# Nanobody mutations at the helix and strand surface of an acylphosphatase

A surface that mixes greasy side chains, acidic groups and exposed backbone poses a chemical problem: a binder must cover the first without stranding the others away from water. The acylphosphatase from Bacteroidota presented such a site, formed by a helix and a neighbouring strand. Every structure and binding outcome described here was computed rather than measured.

Target sequence: MEHINITISGRVQGVWFRKYTQTQAIKLGIKGFVKNLPDGSVYAEAEAEQPILDRFIAWCYVGSPLSSVKEVKWEQGDVQHFSAFEIR

Starting nanobody: QVQLQESGGGLVQAGGSLRLSCAASGRTRSILNLGWFRQAPGKEREFVAAIPRLIPDTKYVDSVKGRFTISRDNSKNTVYLEMNSLKPEDTAVYYCGASLSYRVEPSRPSYYDYWGQGTQVTVSS

The two are predicted to dock like this:
Amino acid sequence: MEHINITISGRVQGVWFRKYTQTQAIKLGIKGFVKNLPDGSVYAEAEAEQPILDRFIAWCYVGSPLSSVKEVKWEQGDVQHFSAFEIR
Amino acid sequence: QVQLQESGGGLVQAGGSLRLSCAASGRTRSILNLGWFRQAPGKEREFVAAIPRLIPDTKYVDSVKGRFTISRDNSKNTVYLEMNSLKPEDTAVYYCGASLSYRVEPSRPSYYDYWGQGTQVTVSS
């Protein structure tokens, strides 16, 4: 069980990014949340085993159909034991 | 926290081939992109090729397309640059760089967080 904090930059707000992220996370069995940041980026926290988190990170390179992802970065964080994957 | 070691450089005749290796150690799971750069004397470090860790989206500078191939072996944390049809203009010190970010445009040296010490490639005419 690992925890990542991930930031996605580009044209990623106003393109249903958070909804697509939640759908992808539920398909993968990932718990956490996703939200828009004031600087125009999307921020998520995700908890699963690392191979599952790698698939989630790879999905973030593509993002939602109307998005244009320019950069993805992540850091390891402490496990919080999320019970669902929420949009915040 | 990441160390990179290049190898495989040397002297080769024009038209020849070399294979460079870059072995990564340390916190290699945090690496999202690996790249090769080169620097000739008196010139700035220039982009050659890059490969993301998690997807097969390789990029090349135009001058090496069709001659150079970047590849990776995730089980060894190693990235390779196969160089064919070498020209005297390819003479440089080749550096491996690692980025903690994935970027659609991976060609700027400032995007890379860690560098190896370099390996010399010399192509004689």

Residues are numbered sequentially along each chain, without an antibody numbering scheme. In the starting model, the binder's CDR2 lay against the target helix, CDR3 paired with the strand, and CDR1 reached target W74. Each design was built from the best so far, called the working design, and mutations were kept only where stated.

## R29→L

Binder R29, in CDR1, grazed target Q50 and W74. With R29→L introduced, predicted affinity held about steady. Leucine rested against Q50, apparently an even trade at the edge of the site.

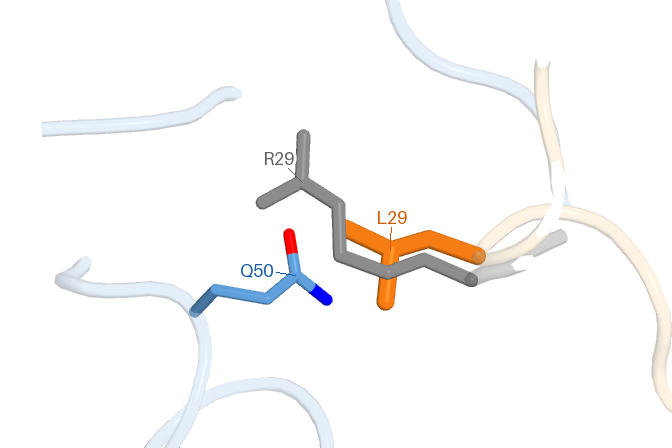
R29→L beside target Q50, with the old side chain gray, the new one orange and target residues blue. Throughout, dashed lines are the polar contacts of just the one model drawn; the text goes by what most predictions agree on, which may be fewer bonds.

## Y102→S

Binder Y102, in CDR3, lay against target Y61 and V72 and shared a backbone hydrogen bond with V72. Relative to the working design, Y102→S made a far poorer predicted binder. No reliable complex emerged. Serine retains the backbone groups, so the missing ring was the likely cause.

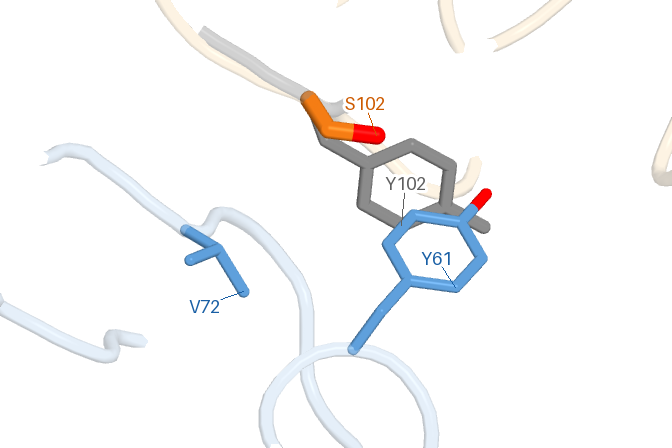
Y102→S with target Y61 and V72.

## L32→Y and L54→Y

Binder L32, in CDR1, touched target W74, while L54, in CDR2, covered the target helix at D54, I57 and Y61. The nanobody carrying both tyrosines was predicted to underperform the working design badly. Its placement was uncertain. Added bulk may have crowded the interface, but this design could not show which ring mattered.

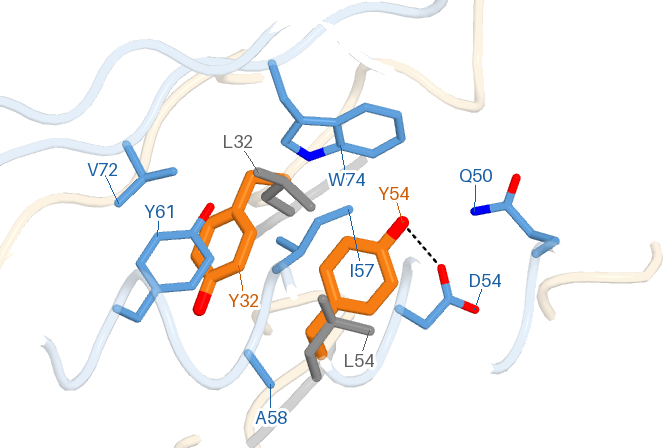
L32→Y and L54→Y among target residues including D54, I57, Y61 and W74.

## L54→R

Arginine next replaced the binder leucine that covered target D54, I57 and Y61. L54→R made the modelled interaction much weaker, and no dependable pose was found. Although arginine could in principle pair with target D54, its charge probably suited the nonpolar surface of I57 and Y61 poorly.

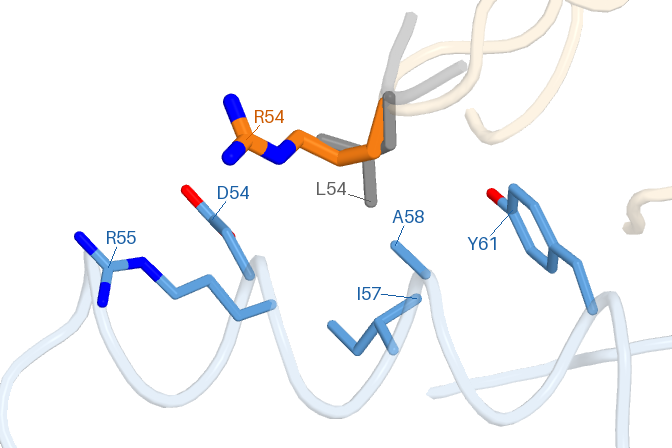
L54→R with target D54, R55, I57, A58 and Y61.

## S30→A

Binder S30, in CDR1, only brushed target W74. The computed verdict on S30→A was roughly neutral for binding. Alanine remained just as marginal, although binder R29 now leaned on W74. The hydroxyl seemed dispensable.

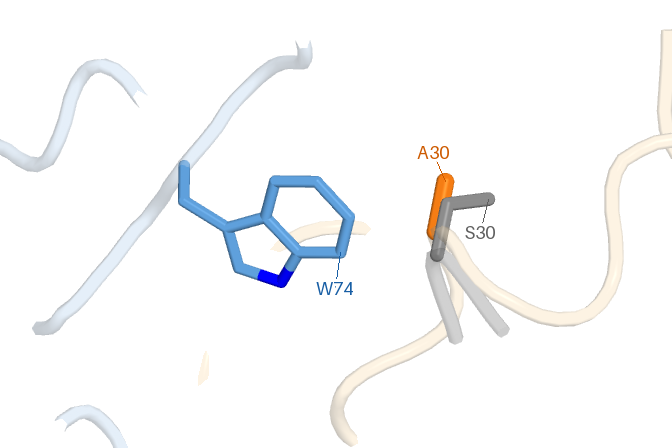
S30→A near target W74.

## R27→S

Binder R27, also in CDR1, had no lasting contact with the target. Given R27→S, predicted binding stayed about level. Serine made no persistent contact either, consistent with a position outside the interface.

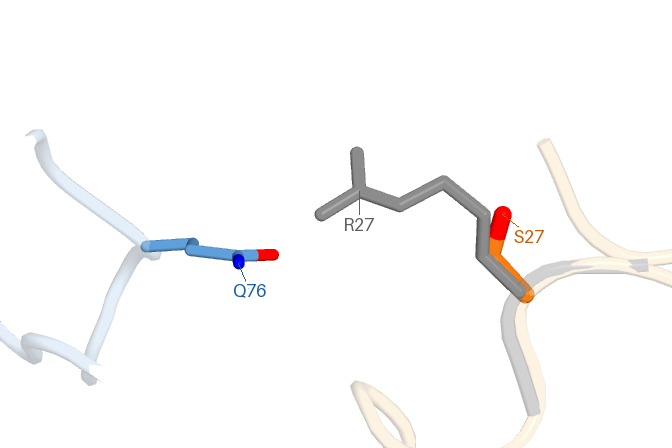
R27→S with target Q76.

## S101→E and V104→Y

In the binder's CDR3, S101 touched and hydrogen-bonded to target E71, while V104 lay against target K70 and bonded to it backbone to backbone. With S101→E and V104→Y introduced, predicted affinity fell sharply. The binder could not be placed reliably. Repulsion between the new glutamate and E71 was plausible, though the tyrosine may have contributed.

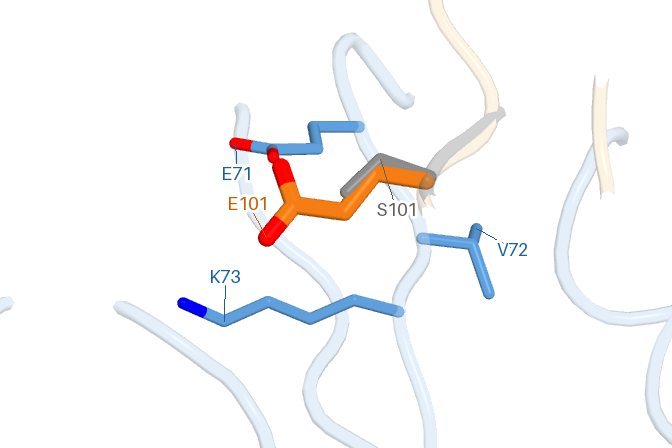
S101→E near target E71, V72 and K73, with the variant laid onto the earlier design's pose.

## Y102→F

This mutation removed only the hydroxyl from the binder ring resting on target Y61 and V72. Y102→F gave a predicted binder about equivalent to the working design. Phenylalanine kept both contacts and the backbone bond, suggesting that the ring was the useful part of tyrosine.

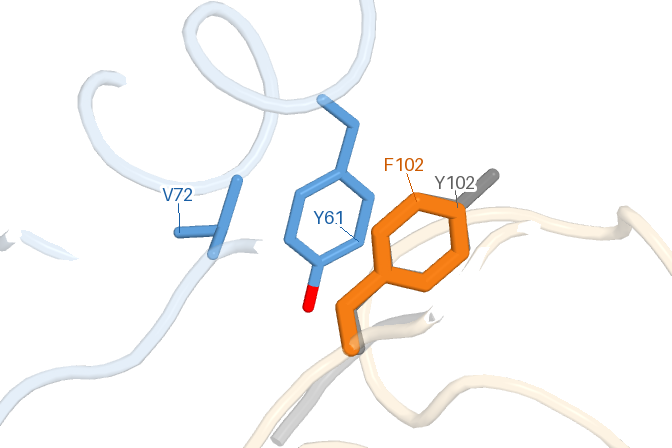
Y102→F with target Y61 and V72.

## I55→L and Y102→K

Binder I55, in CDR2, touched target Y61, as did Y102, which also engaged V72. The nanobody carrying I55→L and Y102→K fell far short of the working design in predicted binding. No trustworthy arrangement resulted. Exchanging a ring for a flexible, charged chain was the likelier cause, but neither mutation was tested alone.

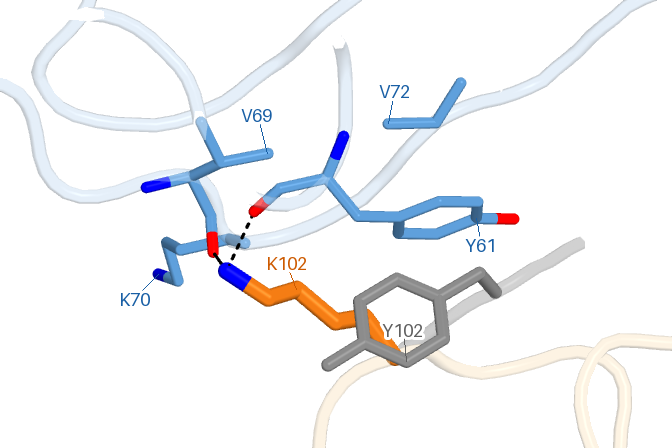
Y102→K with target Y61, V69, K70 and V72.

## L54→Y and V104→K

Binder L54 covered target D54, I57 and Y61, and V104 met target K70 through packing and a backbone bond. Together, L54→Y and V104→K made the predicted interaction stronger, and both entered the working design.

Y54 retained leucine's contacts, reached target A58 and hydrogen-bonded to target D54, while binder R53 lost its salt bridge to that aspartate. K104 kept the backbone bond but not the packing. Neither mutation could be credited separately. Since tyrosine could evidently be accommodated at 54, suspicion for the earlier double-tyrosine result shifted toward L32→Y.

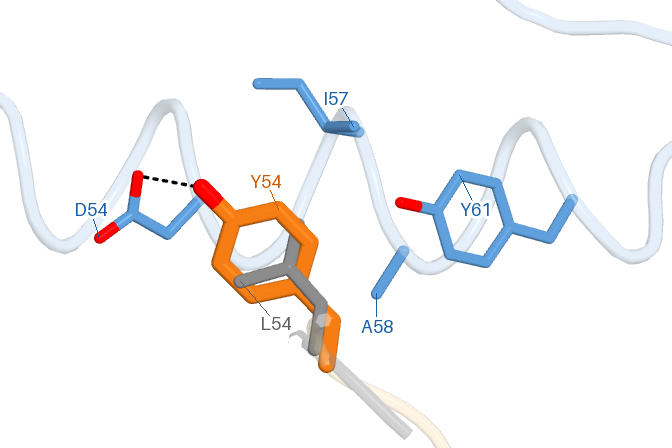
L54→Y with target D54, I57, A58 and Y61.

## Y102→P

Proline replaced binder Y102, with its contacts to target Y61 and V72 and its backbone bond to the latter. The mutation was computed to be strongly destabilizing for binding, and the complex was poorly defined. Proline lacks both an aromatic ring and a backbone NH, so it probably disrupted packing and strand pairing together.

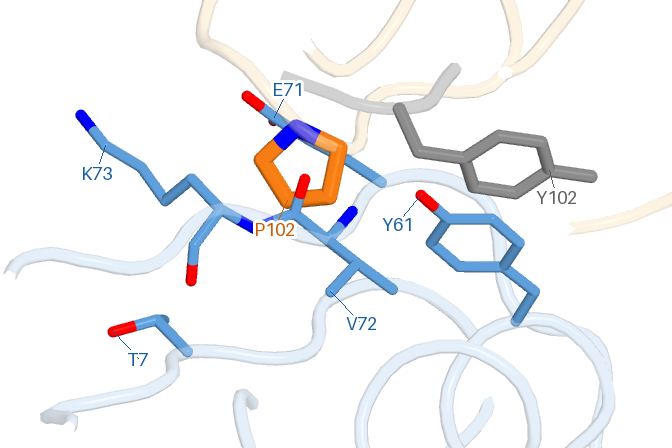
Y102→P near target Y61, E71, V72 and K73, with the variant laid onto the earlier design's pose.

## Y102→W

Tryptophan was then placed where binder Y102 met target Y61 and V72. Given Y102→W, predicted binding rose, and the mutation joined Y54 and K104 in the working design. The indole preserved the existing contacts and backbone bond while extending to target V69 and E71. Its broader face probably covered the surface between helix and strand more completely.

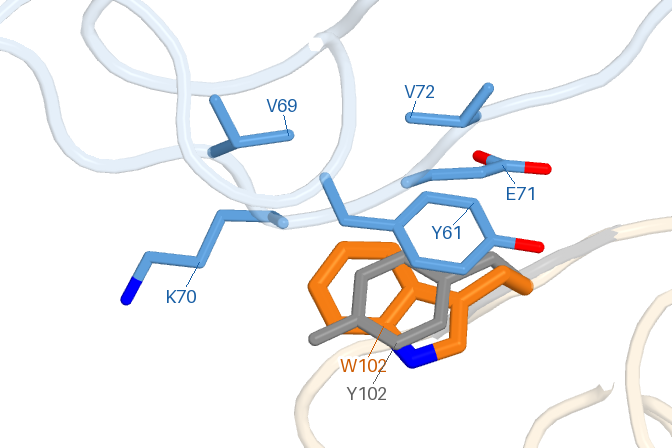
Y102→W with target Y61, V69, K70, E71 and V72.

## Y54→A

Binder Y54 hydrogen-bonded to target D54 and lay across that residue, I57, A58 and Y61. With Y54→A introduced, predicted affinity fell steeply. Alanine touched only the aspartate. Binder R29 gained a salt bridge to target E2, and binder L32 reached target V72 and K73, but these apparently could not compensate for uncovering the helix.

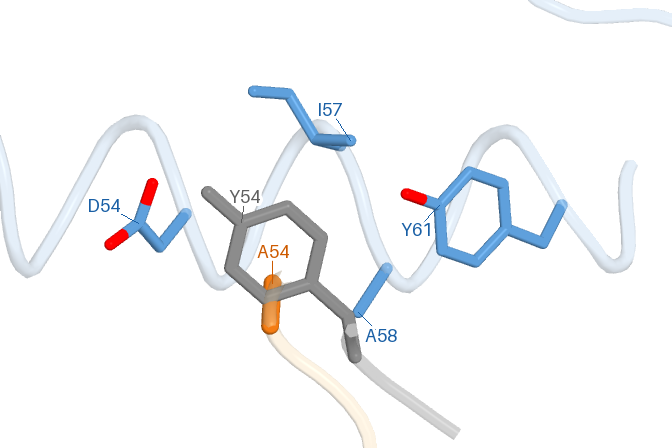
Y54→A with target D54, I57, A58 and Y61.

## W102→V

Binder W102 spanned target Y61, V69, E71 and V72. Relative to the working design, W102→V made a much poorer predicted binder. Valine kept Y61, V72 and the backbone bond but lost the other contacts, and binder Y54 slipped off Y61. Binder D57 and K104 newly met Y61, and S101 met target K73, suggesting rearrangement around a side chain too small to replace a ring.

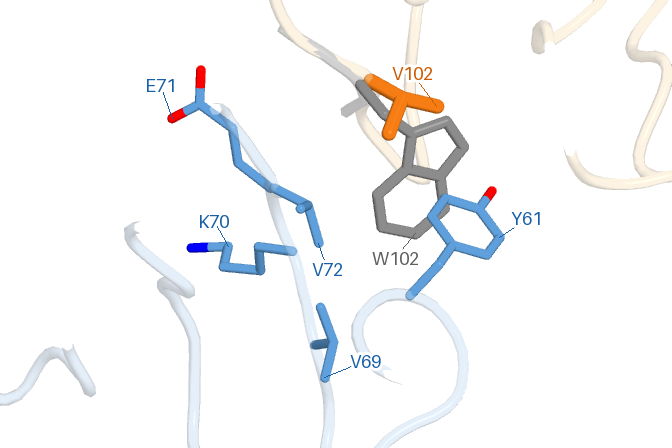
W102→V with target Y61, V69, K70, E71 and V72.

## R29→F

In the current working design, binder R29 hydrogen-bonded to target Q50. The nanobody carrying R29→F was predicted to underperform it by a wide margin. Phenylalanine found no stable partner, and binder S101 exchanged its bond and packing with target E71 for contact with K73. Because leucine had been tolerated earlier, losing arginine seemed an insufficient explanation; the ring may instead have shifted the binder.

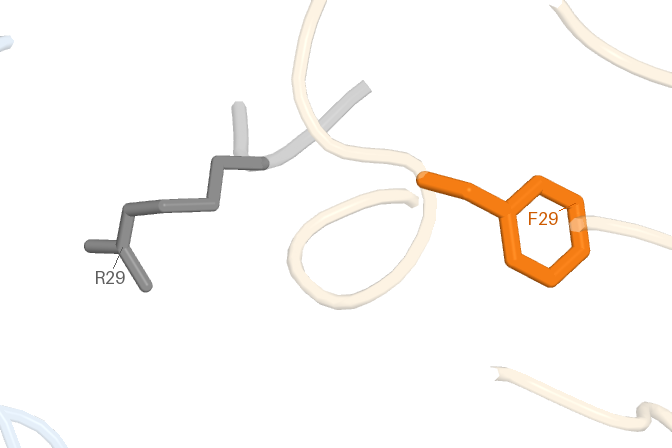
R29→F, with the old binder laid onto the new pose and no target residue close enough to be drawn.

## Y54→V

Valine replaced the binder tyrosine that bonded to target D54 and covered I57, A58 and Y61. Y54→V made the computed interaction far weaker. The hydrogen bond disappeared, yet valine touched the same residues and binder R53 regained its salt bridge to target D54. These contacts did not explain so large a loss, although a short, β-branched side chain may have fitted less closely.

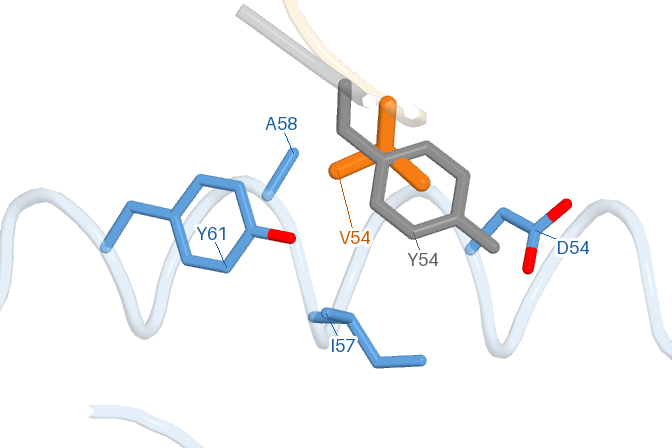
Y54→V with target D54, I57, A58 and Y61.

## Y54→L

This mutation exchanged binder Y54, with its hydrogen bond to target D54 and broad helix contact, for the original leucine. It was predicted to be stabilizing for binding and was adopted into the working design.

Leucine covered target D54, I57 and Y61, and the salt bridge from binder R53 returned. Valine had also restored that bridge, so leucine's length and shape probably mattered as well. The result hinted that V104→K had driven the earlier paired gain, though that comparison predated W102.

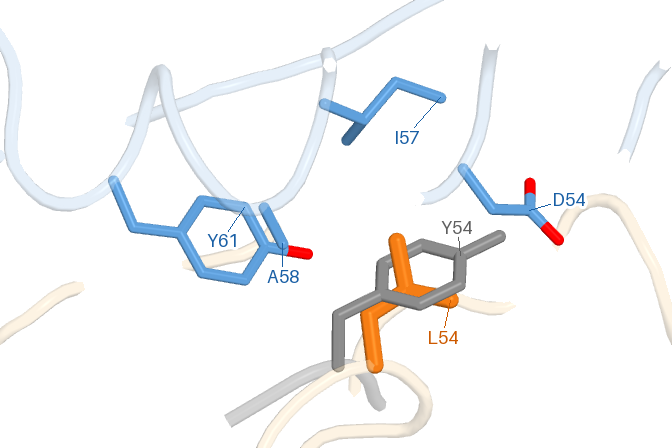
Y54→L with target D54, I57, A58 and Y61.

## L32→F

Binder L32 rested against target W74. Given L32→F, predicted binding dropped markedly. Phenylalanine touched target V72 and K73 as well as W74, and binder S101 also met K73, so the added contacts did not account for the outcome. Together with the L32→Y design, this suggested that a ring here disturbed the fit.

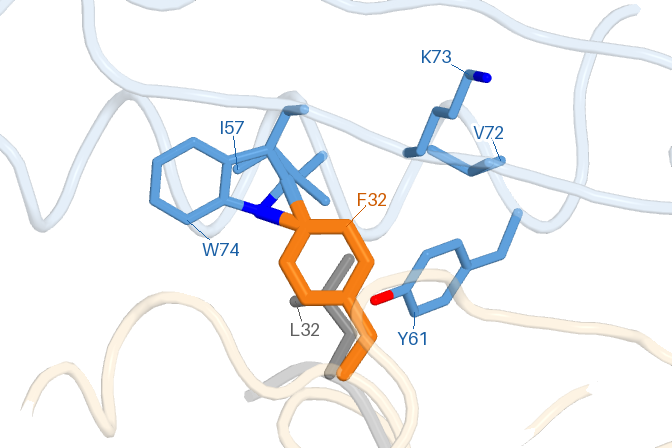
L32→F with target I57, Y61, V72, K73 and W74.

## The final design: Y102→W and V104→K

The best design overall differed from the start only by Y102→W and V104→K. It was predicted to bind far better, with a confidently modelled interface.

Final sequence: QVQLQESGGGLVQAGGSLRLSCAASGRTRSILNLGWFRQAPGKEREFVAAIPRLIPDTKYVDSVKGRFTISRDNSKNTVYLEMNSLKPEDTAVYYCGASLSWRKEPSRPSYYDYWGQGTQVTVSS

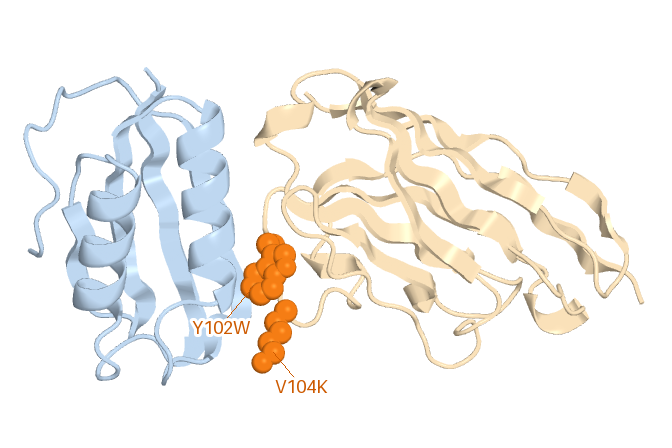
The whole final complex, with the target pale blue, the binder pale orange and side chains that differ from the start as orange spheres.

The predictions favored a large aromatic residue at binder position 102, covering target Y61 and V72, with tryptophan preferred over tyrosine and, by inference, phenylalanine. They favored leucine at binder 54 against target I57 and Y61, and leucine at 32 against target W74. Backbone bonds from binder 102 and 104 to target V72 and K70 paired CDR3 with the strand; lysine was retained at 104, though never tested alone.

Around this core, the best model placed binder I55 on target Y61, R53 against target D54, and S101 and R103 against target E71. Binder positions 27 and 30 tolerated the small replacements tried. The predictions argued against small residues or proline at 102, short or positively charged residues at 54, and aromatic rings at 29 and 32. Lysine at 102 and glutamate at 101 also looked unfavorable, although each was examined only alongside another mutation.